User: I want to understand the surface this binder covers: one face of a VOC family protein from Chloroflexota, possibly one domain of it, built from strands with a few loops at the edge. The binder is an 84-residue minibinder.
Target sequence: MTIENRNAQTIGVSMEGLTLRVADVERSLAFYKMIPGVEEIVHRPGEFALLSVGKGLVGLLKYGATHVEFGTSDVDGLYQHLQEVGFPVEGAPSQKPWGEYTFTVHDPDGHVLEFDDSHGV
Starting binder: SLDRVIRALKALEILLEEADDPDVDDEEVMEDLLEERKKIIKDIAEVEKEGDDEEDEEEIRALRQLLRAAKMLLRYVYERMQRR
What does that surface offer?

Reply: It is a mixed surface. Target residues Val42, Phe48, Leu50 and Leu57 form greasy ground, with the positive Arg44 close by. Trp98 offers a broad aromatic face, and Glu16, Glu100 and Glu114 supply negative charge. The binder answers with three helices, and helix 3 does most of the work: its Met72 packs on Leu50 and Leu57, and its Tyr76 on Arg44, Glu47 and Phe48. On helix 2, Arg37 pairs with Glu100. The structures and the binding effects alike come from computer prediction, sensible estimates perhaps, but nothing here is measured.

User: Take a first candidate: Asp20→Glu on helix 1, with Met30→Gln and Ile41→Met on helix 2. How does it fare against the start?

Reply: Computed binding goes down, so the start remains the current lead. Glu20 keeps Asp20's salt bridge with target Arg44 but not its packing there. Gln30 merely grazes Pro97 and Trp98, where Met30 packed on Trp98. Met41 still packs on His119, though Arg37 loses its hydrogen bond to that residue. Polar Gln is probably a poorer partner for Trp98, but the three replacements can't be separated.

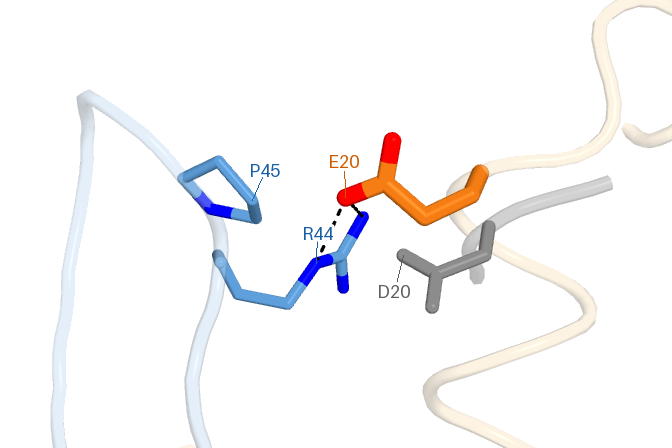
Asp20→Glu beside target residues Arg44 and Pro45, with the old side chain gray, the new one orange and the target blue. Throughout, dashed lines are the polar contacts of just the one model drawn; the text follows the consensus of the predictions, so the two can differ.

User: Now helix 3: Arg61→Thr and Lys71→Ile together?

Reply: This one comes out ahead in the prediction, and both replacements carry forward into the new current lead. Arg61 sat near target Lys55, positive beside positive; Thr61 packs on that lysine instead. Ile71 keeps the packing on Glu100 but gives up Lys71's salt bridge with Glu16, which the binder's Arg68 picks up. Relief of the like-charge clash may help, though the pair was only tried together.

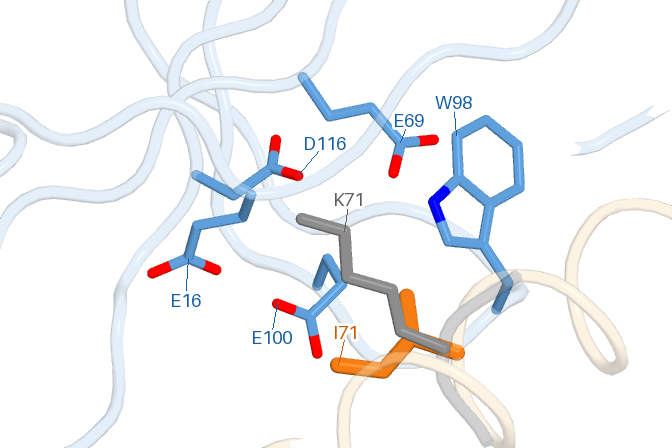
Lys71→Ile near target residues Glu16, Glu69, Trp98, Glu100 and Asp116.

User: What if position 71 changes again, Ile71→Lys, along with Leu73→Tyr, also on helix 3?

Reply: Computed binding stays about level, and the current lead is kept. Lys71 forms salt bridges with target Glu16 and Asp116. Tyr73 packs on Val42, Arg44 and Phe48 and hydrogen-bonds to Arg44, whereas Leu73 made only slight contact. Meanwhile Arg68 loses its salt bridge with Glu16 and its packing on Leu57, so gains and losses may roughly cancel.

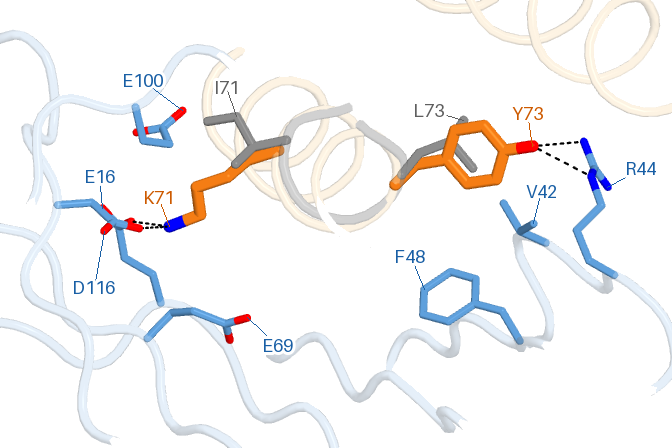
Ile71→Lys and Leu73→Tyr among target residues Glu16, Val42, Arg44, Phe48, Glu69, Glu100 and Asp116.

User: And Met30→Phe on helix 2 with Gln65→Glu on helix 3?

Reply: It falls far behind in the prediction, leaving the lead unchanged. Phe30 does pack on target Trp98, which Met30 only grazes in the lead. Glu65, however, loses the hydrogen bond that Gln65's side chain makes to the backbone of Gly54, as well as firm packing on Leu57. Losing that polar contact is a plausible cause, but the candidate doesn't isolate it.

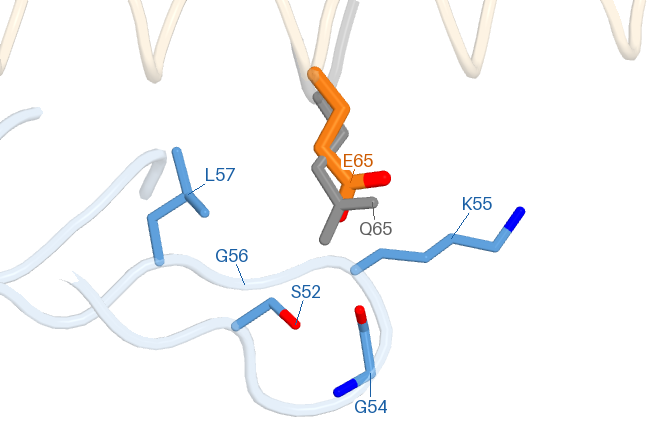
Gln65→Glu near target residues Ser52, Gly54, Lys55, Gly56 and Leu57.

User: Consider three at once: Ala45→Arg on helix 2, with Arg68→Ala and Met72→Leu on helix 3.

Reply: Computed binding drops, and the lead stands. Arg45 gains packing on target His119, where Ala45 had no steady contact. Ala68 keeps Leu57 but loses Arg68's salt bridges with Glu16, Glu69 and Asp116. Leu72 holds Leu50 and lets go of Leu57. Removing a positive charge that faces three acids probably costs something, although the other two changes may contribute.

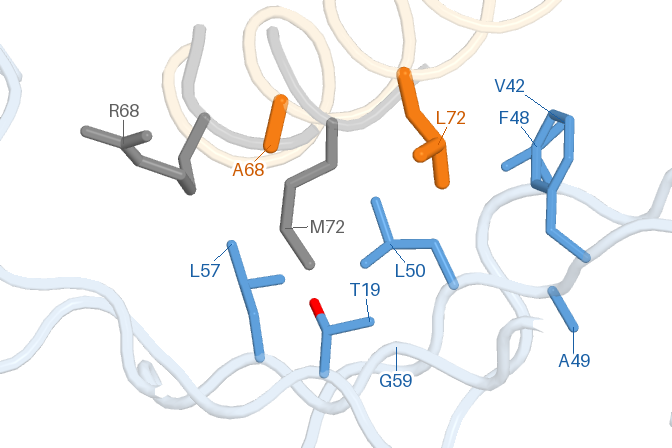
Met72→Leu and Arg68→Ala near target residues Thr19, Val42, Phe48, Ala49, Leu50, Leu57 and Gly59.

User: Suppose Arg68 stays, and the replacements are Ala45→Arg, Gln65→Glu and Met72→Leu?

Reply: That also comes out behind, so nothing carries forward. Arg45's side chain now hydrogen-bonds to the backbone of target His119. Glu65 trades Gln65's contacts with Gly54 and Leu57 for packing on Ile41, and Leu72 swaps Leu57 for Phe48. Farther off, Arg37 loses its salt bridge with Glu100. An acid against greasy Ile41 looks like a poor match, but that is only one possible contributor.

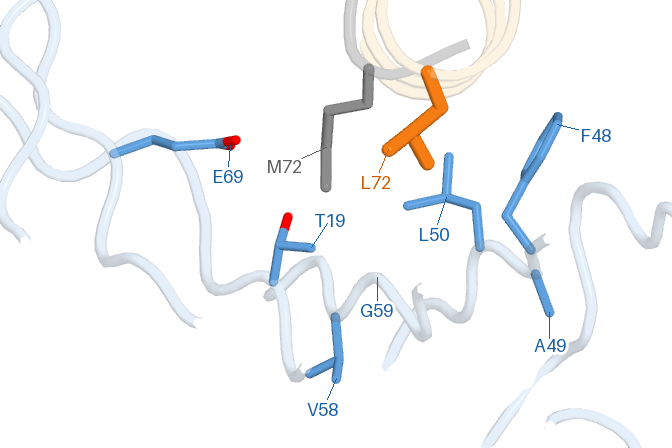
Met72→Leu among target residues Thr19, Phe48, Ala49, Leu50, Val58, Gly59 and Glu69.

User: How about Met30→Phe, Thr61→Arg and Leu73→Tyr?

Reply: The prediction barely separates it from the current lead, which stays in place. Phe30 packs on target Trp98, and Tyr73 again packs on Val42, Arg44 and Phe48 with a hydrogen bond to Arg44. Against that, Arg61 returns a positive charge to Lys55's neighborhood, and Arg37 loses both its salt bridge with Glu100 and its hydrogen bond to His119. These effects may offset one another.

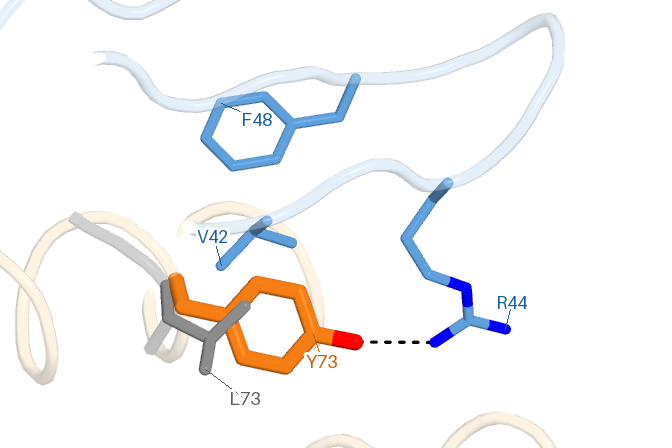
Leu73→Tyr beside target residues Val42, Arg44 and Phe48.

User: Ala19→Ile on helix 1, paired with Met72→Leu?

Reply: Computed binding goes down; the lead is unchanged. Ile19 makes only glancing contact with target Arg44. Leu72 packs on Phe48 but leaves Leu50 and Leu57, both of which Met72 covers. Arg37's salt bridge with Glu100 is lost too. Leucine's shorter side chain may simply reach less of the greasy patch.

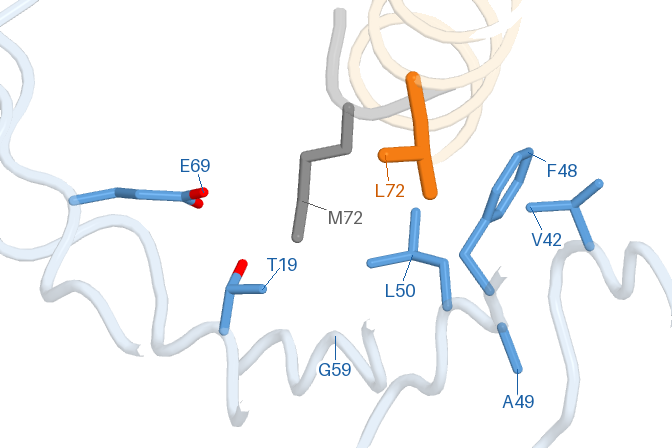
Met72→Leu near target residues Thr19, Val42, Phe48, Ala49, Leu50, Gly59 and Glu69.

User: Try Leu16→Asp and Ala19→Ile on helix 1, plus Ile71→Lys on helix 3.

Reply: This candidate comes out ahead, and all three replacements enter the new current lead. Leu16 packed on target Val42; Asp16 instead forms a salt bridge with Arg44, and its backbone hydrogen-bonds to the same residue. Ile19 now packs on Arg44. Lys71 keeps Glu100 and adds salt bridges with Glu114 and Asp116. Better charge matching is the likely theme, but credit can't be divided among the three.

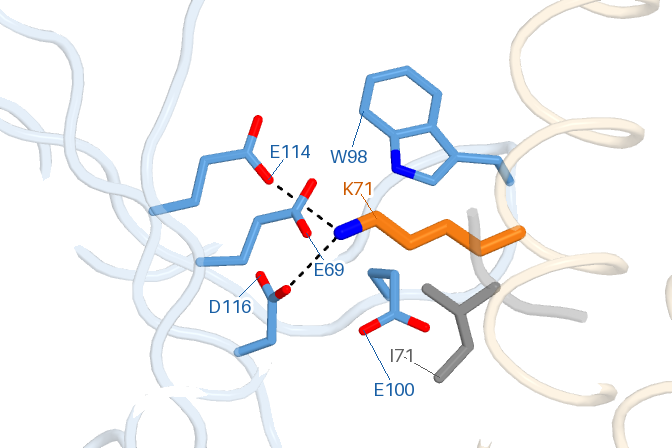
Ile71→Lys near target residues Glu69, Trp98, Glu100, Glu114 and Asp116.

User: From that lead, Glu28→Gln on helix 2 and Leu73→Tyr?

Reply: It ranks behind, so Glu28 and Leu73 stay. Position 28 has no steady contact with the target in either version. Tyr73 adds Val42 to the Arg44 and Phe48 contacts that Leu73 already makes. Nearby, Gln65 leaves Ile41, while Arg68 loses its salt bridge with Glu16 and its packing on Leu50. The bulkier ring may disturb these neighbors.

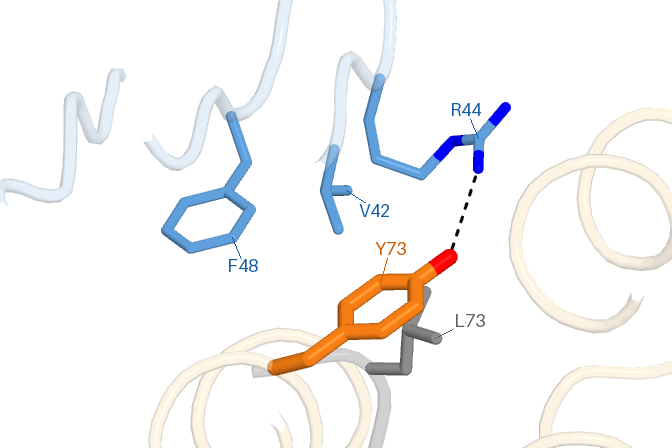
Leu73→Tyr beside target residues Val42, Arg44 and Phe48, starting from the newer lead.

User: What about Asp32→Asn on helix 2 with Leu73→Tyr and Tyr76→Phe on helix 3?

Reply: Computed binding falls, and the current lead holds. Phe76 packs on the same target residues as Tyr76: Arg44, Glu47 and Phe48. Tyr73 gains Val42 but loses Arg44, and position 32 touches nothing steadily before or after. The whole binder shifts on the target, costing Arg64's packing on Val121 and Arg68's salt bridge with Glu16. With so much moving, no single cause stands out.

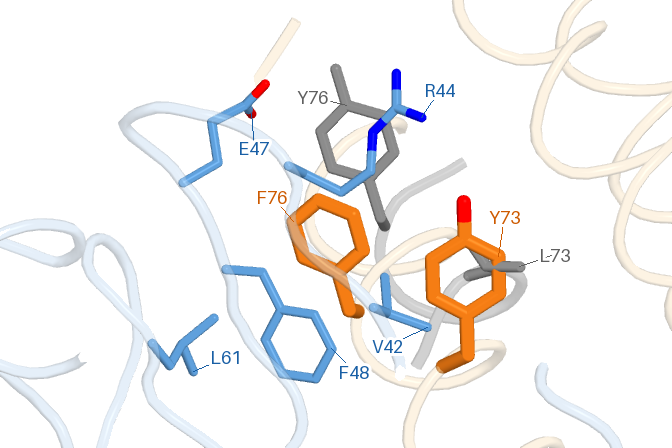
Tyr76→Phe and Leu73→Tyr near target residues Val42, Arg44, Glu47, Phe48 and Leu61.

User: Leu34→Ile on helix 2 and Leu74→Gln on helix 3?

Reply: Behind again in the prediction, with no change of lead. Leu34 packs on target Trp98, but Ile34 turns to Val121 instead. Gln74 still packs on Trp98, as Leu74 does. Arg37 exchanges its bonds with Glu100 and His119 for hydrogen bonds to the backbones of Trp98 and Val121. Less greasy cover over Trp98 may explain the drop.

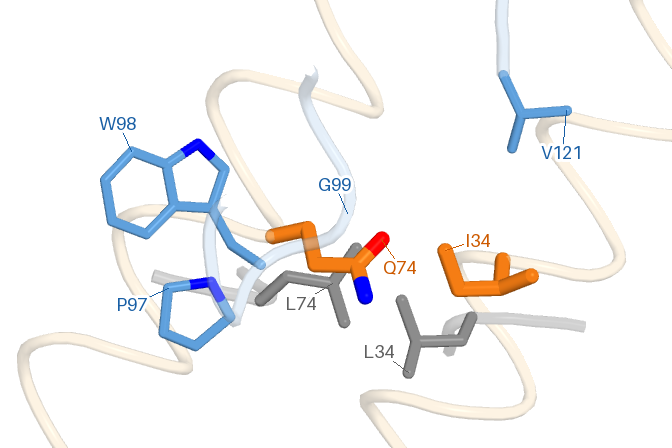
Leu34→Ile and Leu74→Gln around target residues Pro97, Trp98, Gly99 and Val121.

User: Asp3→Ala on helix 1, together with Arg75→Ile on helix 3?

Reply: There is little to choose between this candidate and the current lead, so the lead remains. Position 3 has no steady target contact either way. Ile75 keeps the packing on target Trp98 but loses Arg75's salt bridge with Glu114, while Lys71 gains one with Glu69. Greasy Ile suits an aromatic surface, which may help balance the lost charge pair.

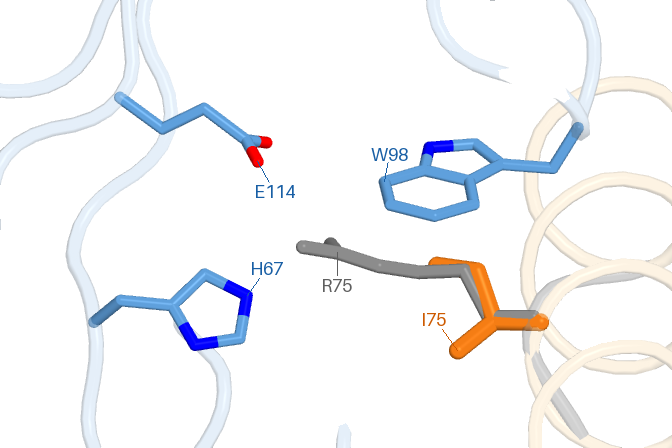
Arg75→Ile near target residues His67, Trp98 and Glu114.

User: Ala45→Arg, Met72→Leu and Leu73→Tyr as a set?

Reply: Computed binding goes down, and none of the set is kept. Several contacts look favorable: Arg45 hydrogen-bonds to the backbone of target His119, Tyr73 adds Val42, and Lys71 gains salt bridges with Glu16 and Glu100. Leu72 trades Phe48 for Leu57 and Glu69. Yet Leu34 leaves Trp98, and Arg68 loses its salt bridge with Glu16. The contacts alone don't settle why the losses outweigh the gains.

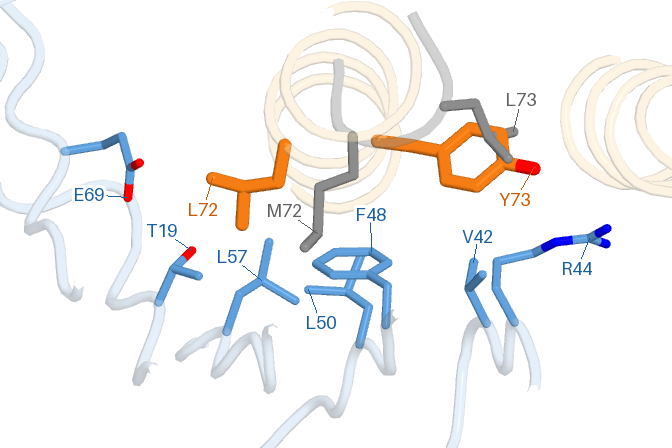
Met72→Leu and Leu73→Tyr among target residues Thr19, Val42, Arg44, Phe48, Leu50, Leu57 and Glu69.

User: Met30→Phe with Arg68→Ala and Ala70→Val?

Reply: It lands far behind the lead, which stays as it is. Ala68 packs on target Glu16 but loses Arg68's salt bridges with Glu16 and Glu69 and its packing on Leu50 and Leu57. Phe30 packs on Trp98, and Val70, like Ala70, has no steady contact. The binder also shifts, breaking Asp16's salt bridge with Arg44. Losing Arg68's long, charged side chain is a likely part of the cost.

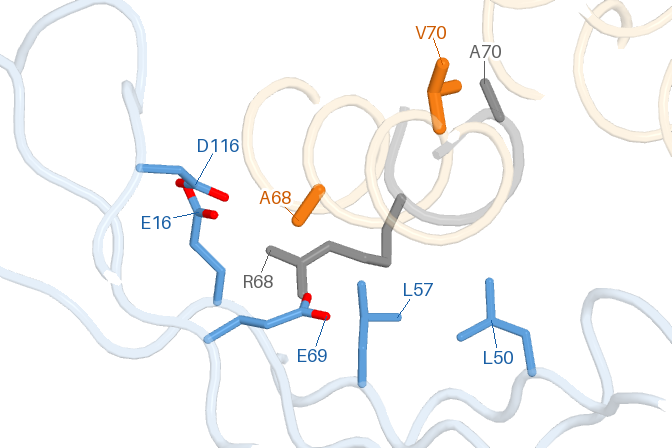
Arg68→Ala and Ala70→Val near target residues Glu16, Leu50, Leu57, Glu69 and Asp116.

User: Asp20→Gln on helix 1, with Arg64→Tyr and Arg75→Leu on helix 3?

Reply: Computed binding drops sharply, and the lead is retained. Gln20 packs on target Arg44 without Asp20's salt bridge. Tyr64 reaches Glu16, Leu57 and Val121 but loses Arg64's hydrogen bond to the backbone of Ser118. Leu75 holds Trp98 and forfeits the salt bridge with Glu114. Giving up two charge pairs at once probably hurts, though the share due to each change is unknown.

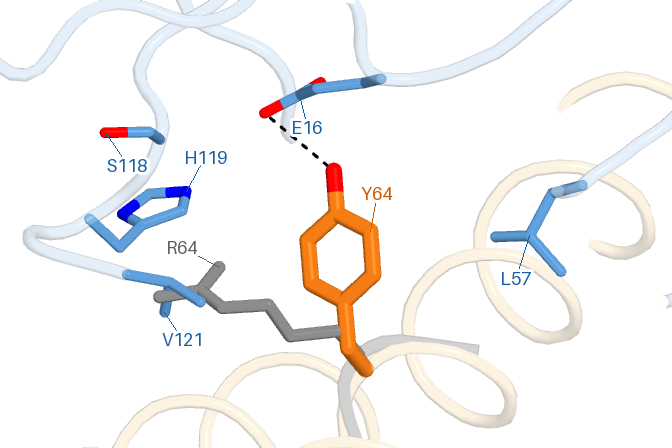
Arg64→Tyr near target residues Glu16, Leu57, Ser118, His119 and Val121.

User: Ala69→Gly and Leu73→Tyr, both on helix 3?

Reply: The candidate comes out behind, so Ala69 and Leu73 remain. Ala69 packs on target Val42; Gly69 only skims Leu50 and Leu57, while Tyr73 takes up contact with Val42. Gln65 leaves Ile41, and Arg68 again loses its salt bridge with Glu16. Glycine has no side chain to fill the space, which may add to the loss.

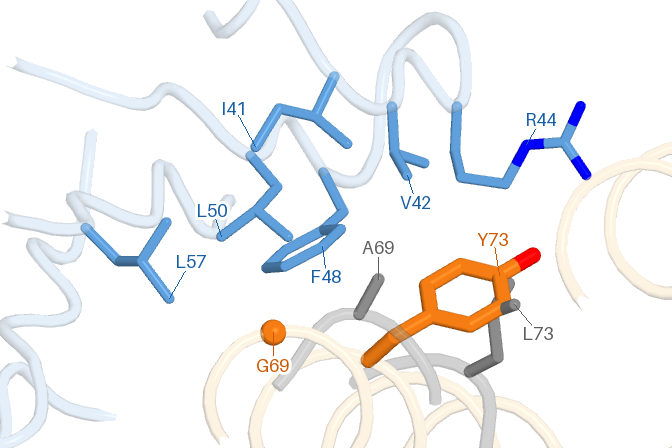
Leu73→Tyr and Ala69→Gly near target residues Ile41, Val42, Arg44, Phe48, Leu50 and Leu57.

User: Asp20→Glu with Leu67→Ala on helix 3?

Reply: Far behind in the prediction, and the lead doesn't move. Locally that is surprising: Glu20 keeps the salt bridge with target Arg44 and even packs on it, while Ala67 gives up only a faint touch on His119. Elsewhere, Arg37 loses its packing on Gly99 and its hydrogen bond to that residue's backbone. The contacts don't fully account for so large a drop.

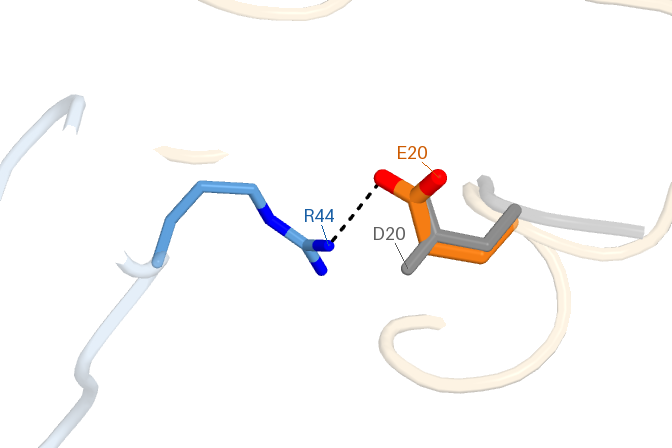
Asp20→Glu beside target residue Arg44.

User: Asp16→Ser on helix 1 and Glu48→Asp on helix 2?

Reply: Computed binding falls a long way, and both original residues stay. Ser16 grazes target Ile41 and Val42 but loses Asp16's salt bridge and backbone hydrogen bond to Arg44. Asp48 loses a slight touch on Val121. The binder shifts, and Ile19 and Asp20 let go of Arg44 as well. Uncharged serine can't replace the charge pairing, a likely contributor.

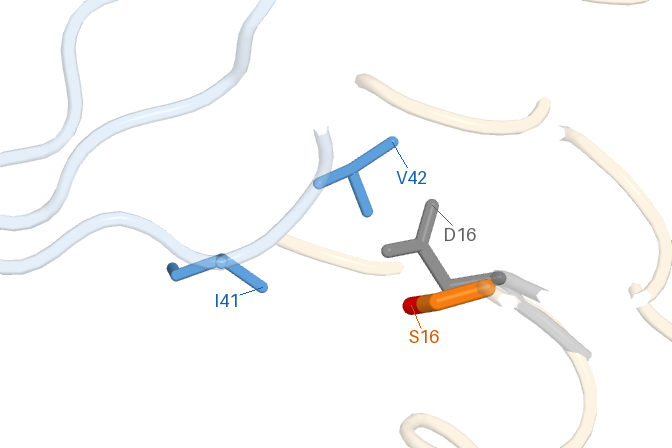
Asp16→Ser near target residues Ile41 and Val42, with the old binder laid onto the new pose.

User: So which design leads overall, and how does it differ from the start?

Reply: The best is the lead that gained Asp16, Ile19 and Lys71. It differs from the start by Leu16→Asp, Ala19→Ile and Arg61→Thr, since position 71 has returned to Lys. Its computed binding is far ahead of the start's.
Final binder: SLDRVIRALKALEILDEEIDDPDVDDEEVMEDLLEERKKIIKDIAEVEKEGDDEEDEEEITALRQLLRAAKMLLRYVYERMQRR

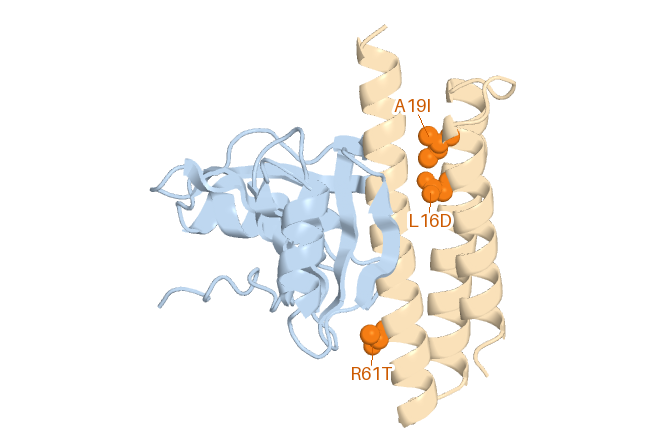
The whole final complex, target pale blue and binder pale orange, with side chains that differ from the start as orange spheres.

User: What does this target want from a binder?

Reply: Around target Arg44, the predictions favor acids on helix 1: Asp16 and Asp20, with Ile19 packing alongside. Replacing Asp20 never helps, even with Glu, though other changes always accompany it.

Along helix 3, they favor a long positive side chain at 68, facing Glu16 and Glu69; both candidates with Ala there fall behind. Lys71 suits the acids Glu100, Glu114 and Asp116, but Ile71 also appears in an improved design, so that position is less strict. Neutral Gln65 is favored over Glu beside Gly54 and Leu57.

The greasy patch favors Met72 over Leu in every combination tried, and small Ala69 against Val42. Leu73 is the safer choice: Tyr73 adds contacts yet never improves the prediction. Trp98 is best served by greasy cover from Leu34 and Leu74, while position 75 seems to tolerate Ile in place of Arg.

What to avoid is positive charge crowding Lys55, though Arg61's cost is never isolated, and trading a charge pair for a neutral side chain near Arg44. Extra contact isn't enough by itself: Phe30 reaches Trp98 and Arg45 reaches His119, but no candidate carrying either comes out ahead. Most replacements were tested in company, so these are leanings of the predictions, not proven rules.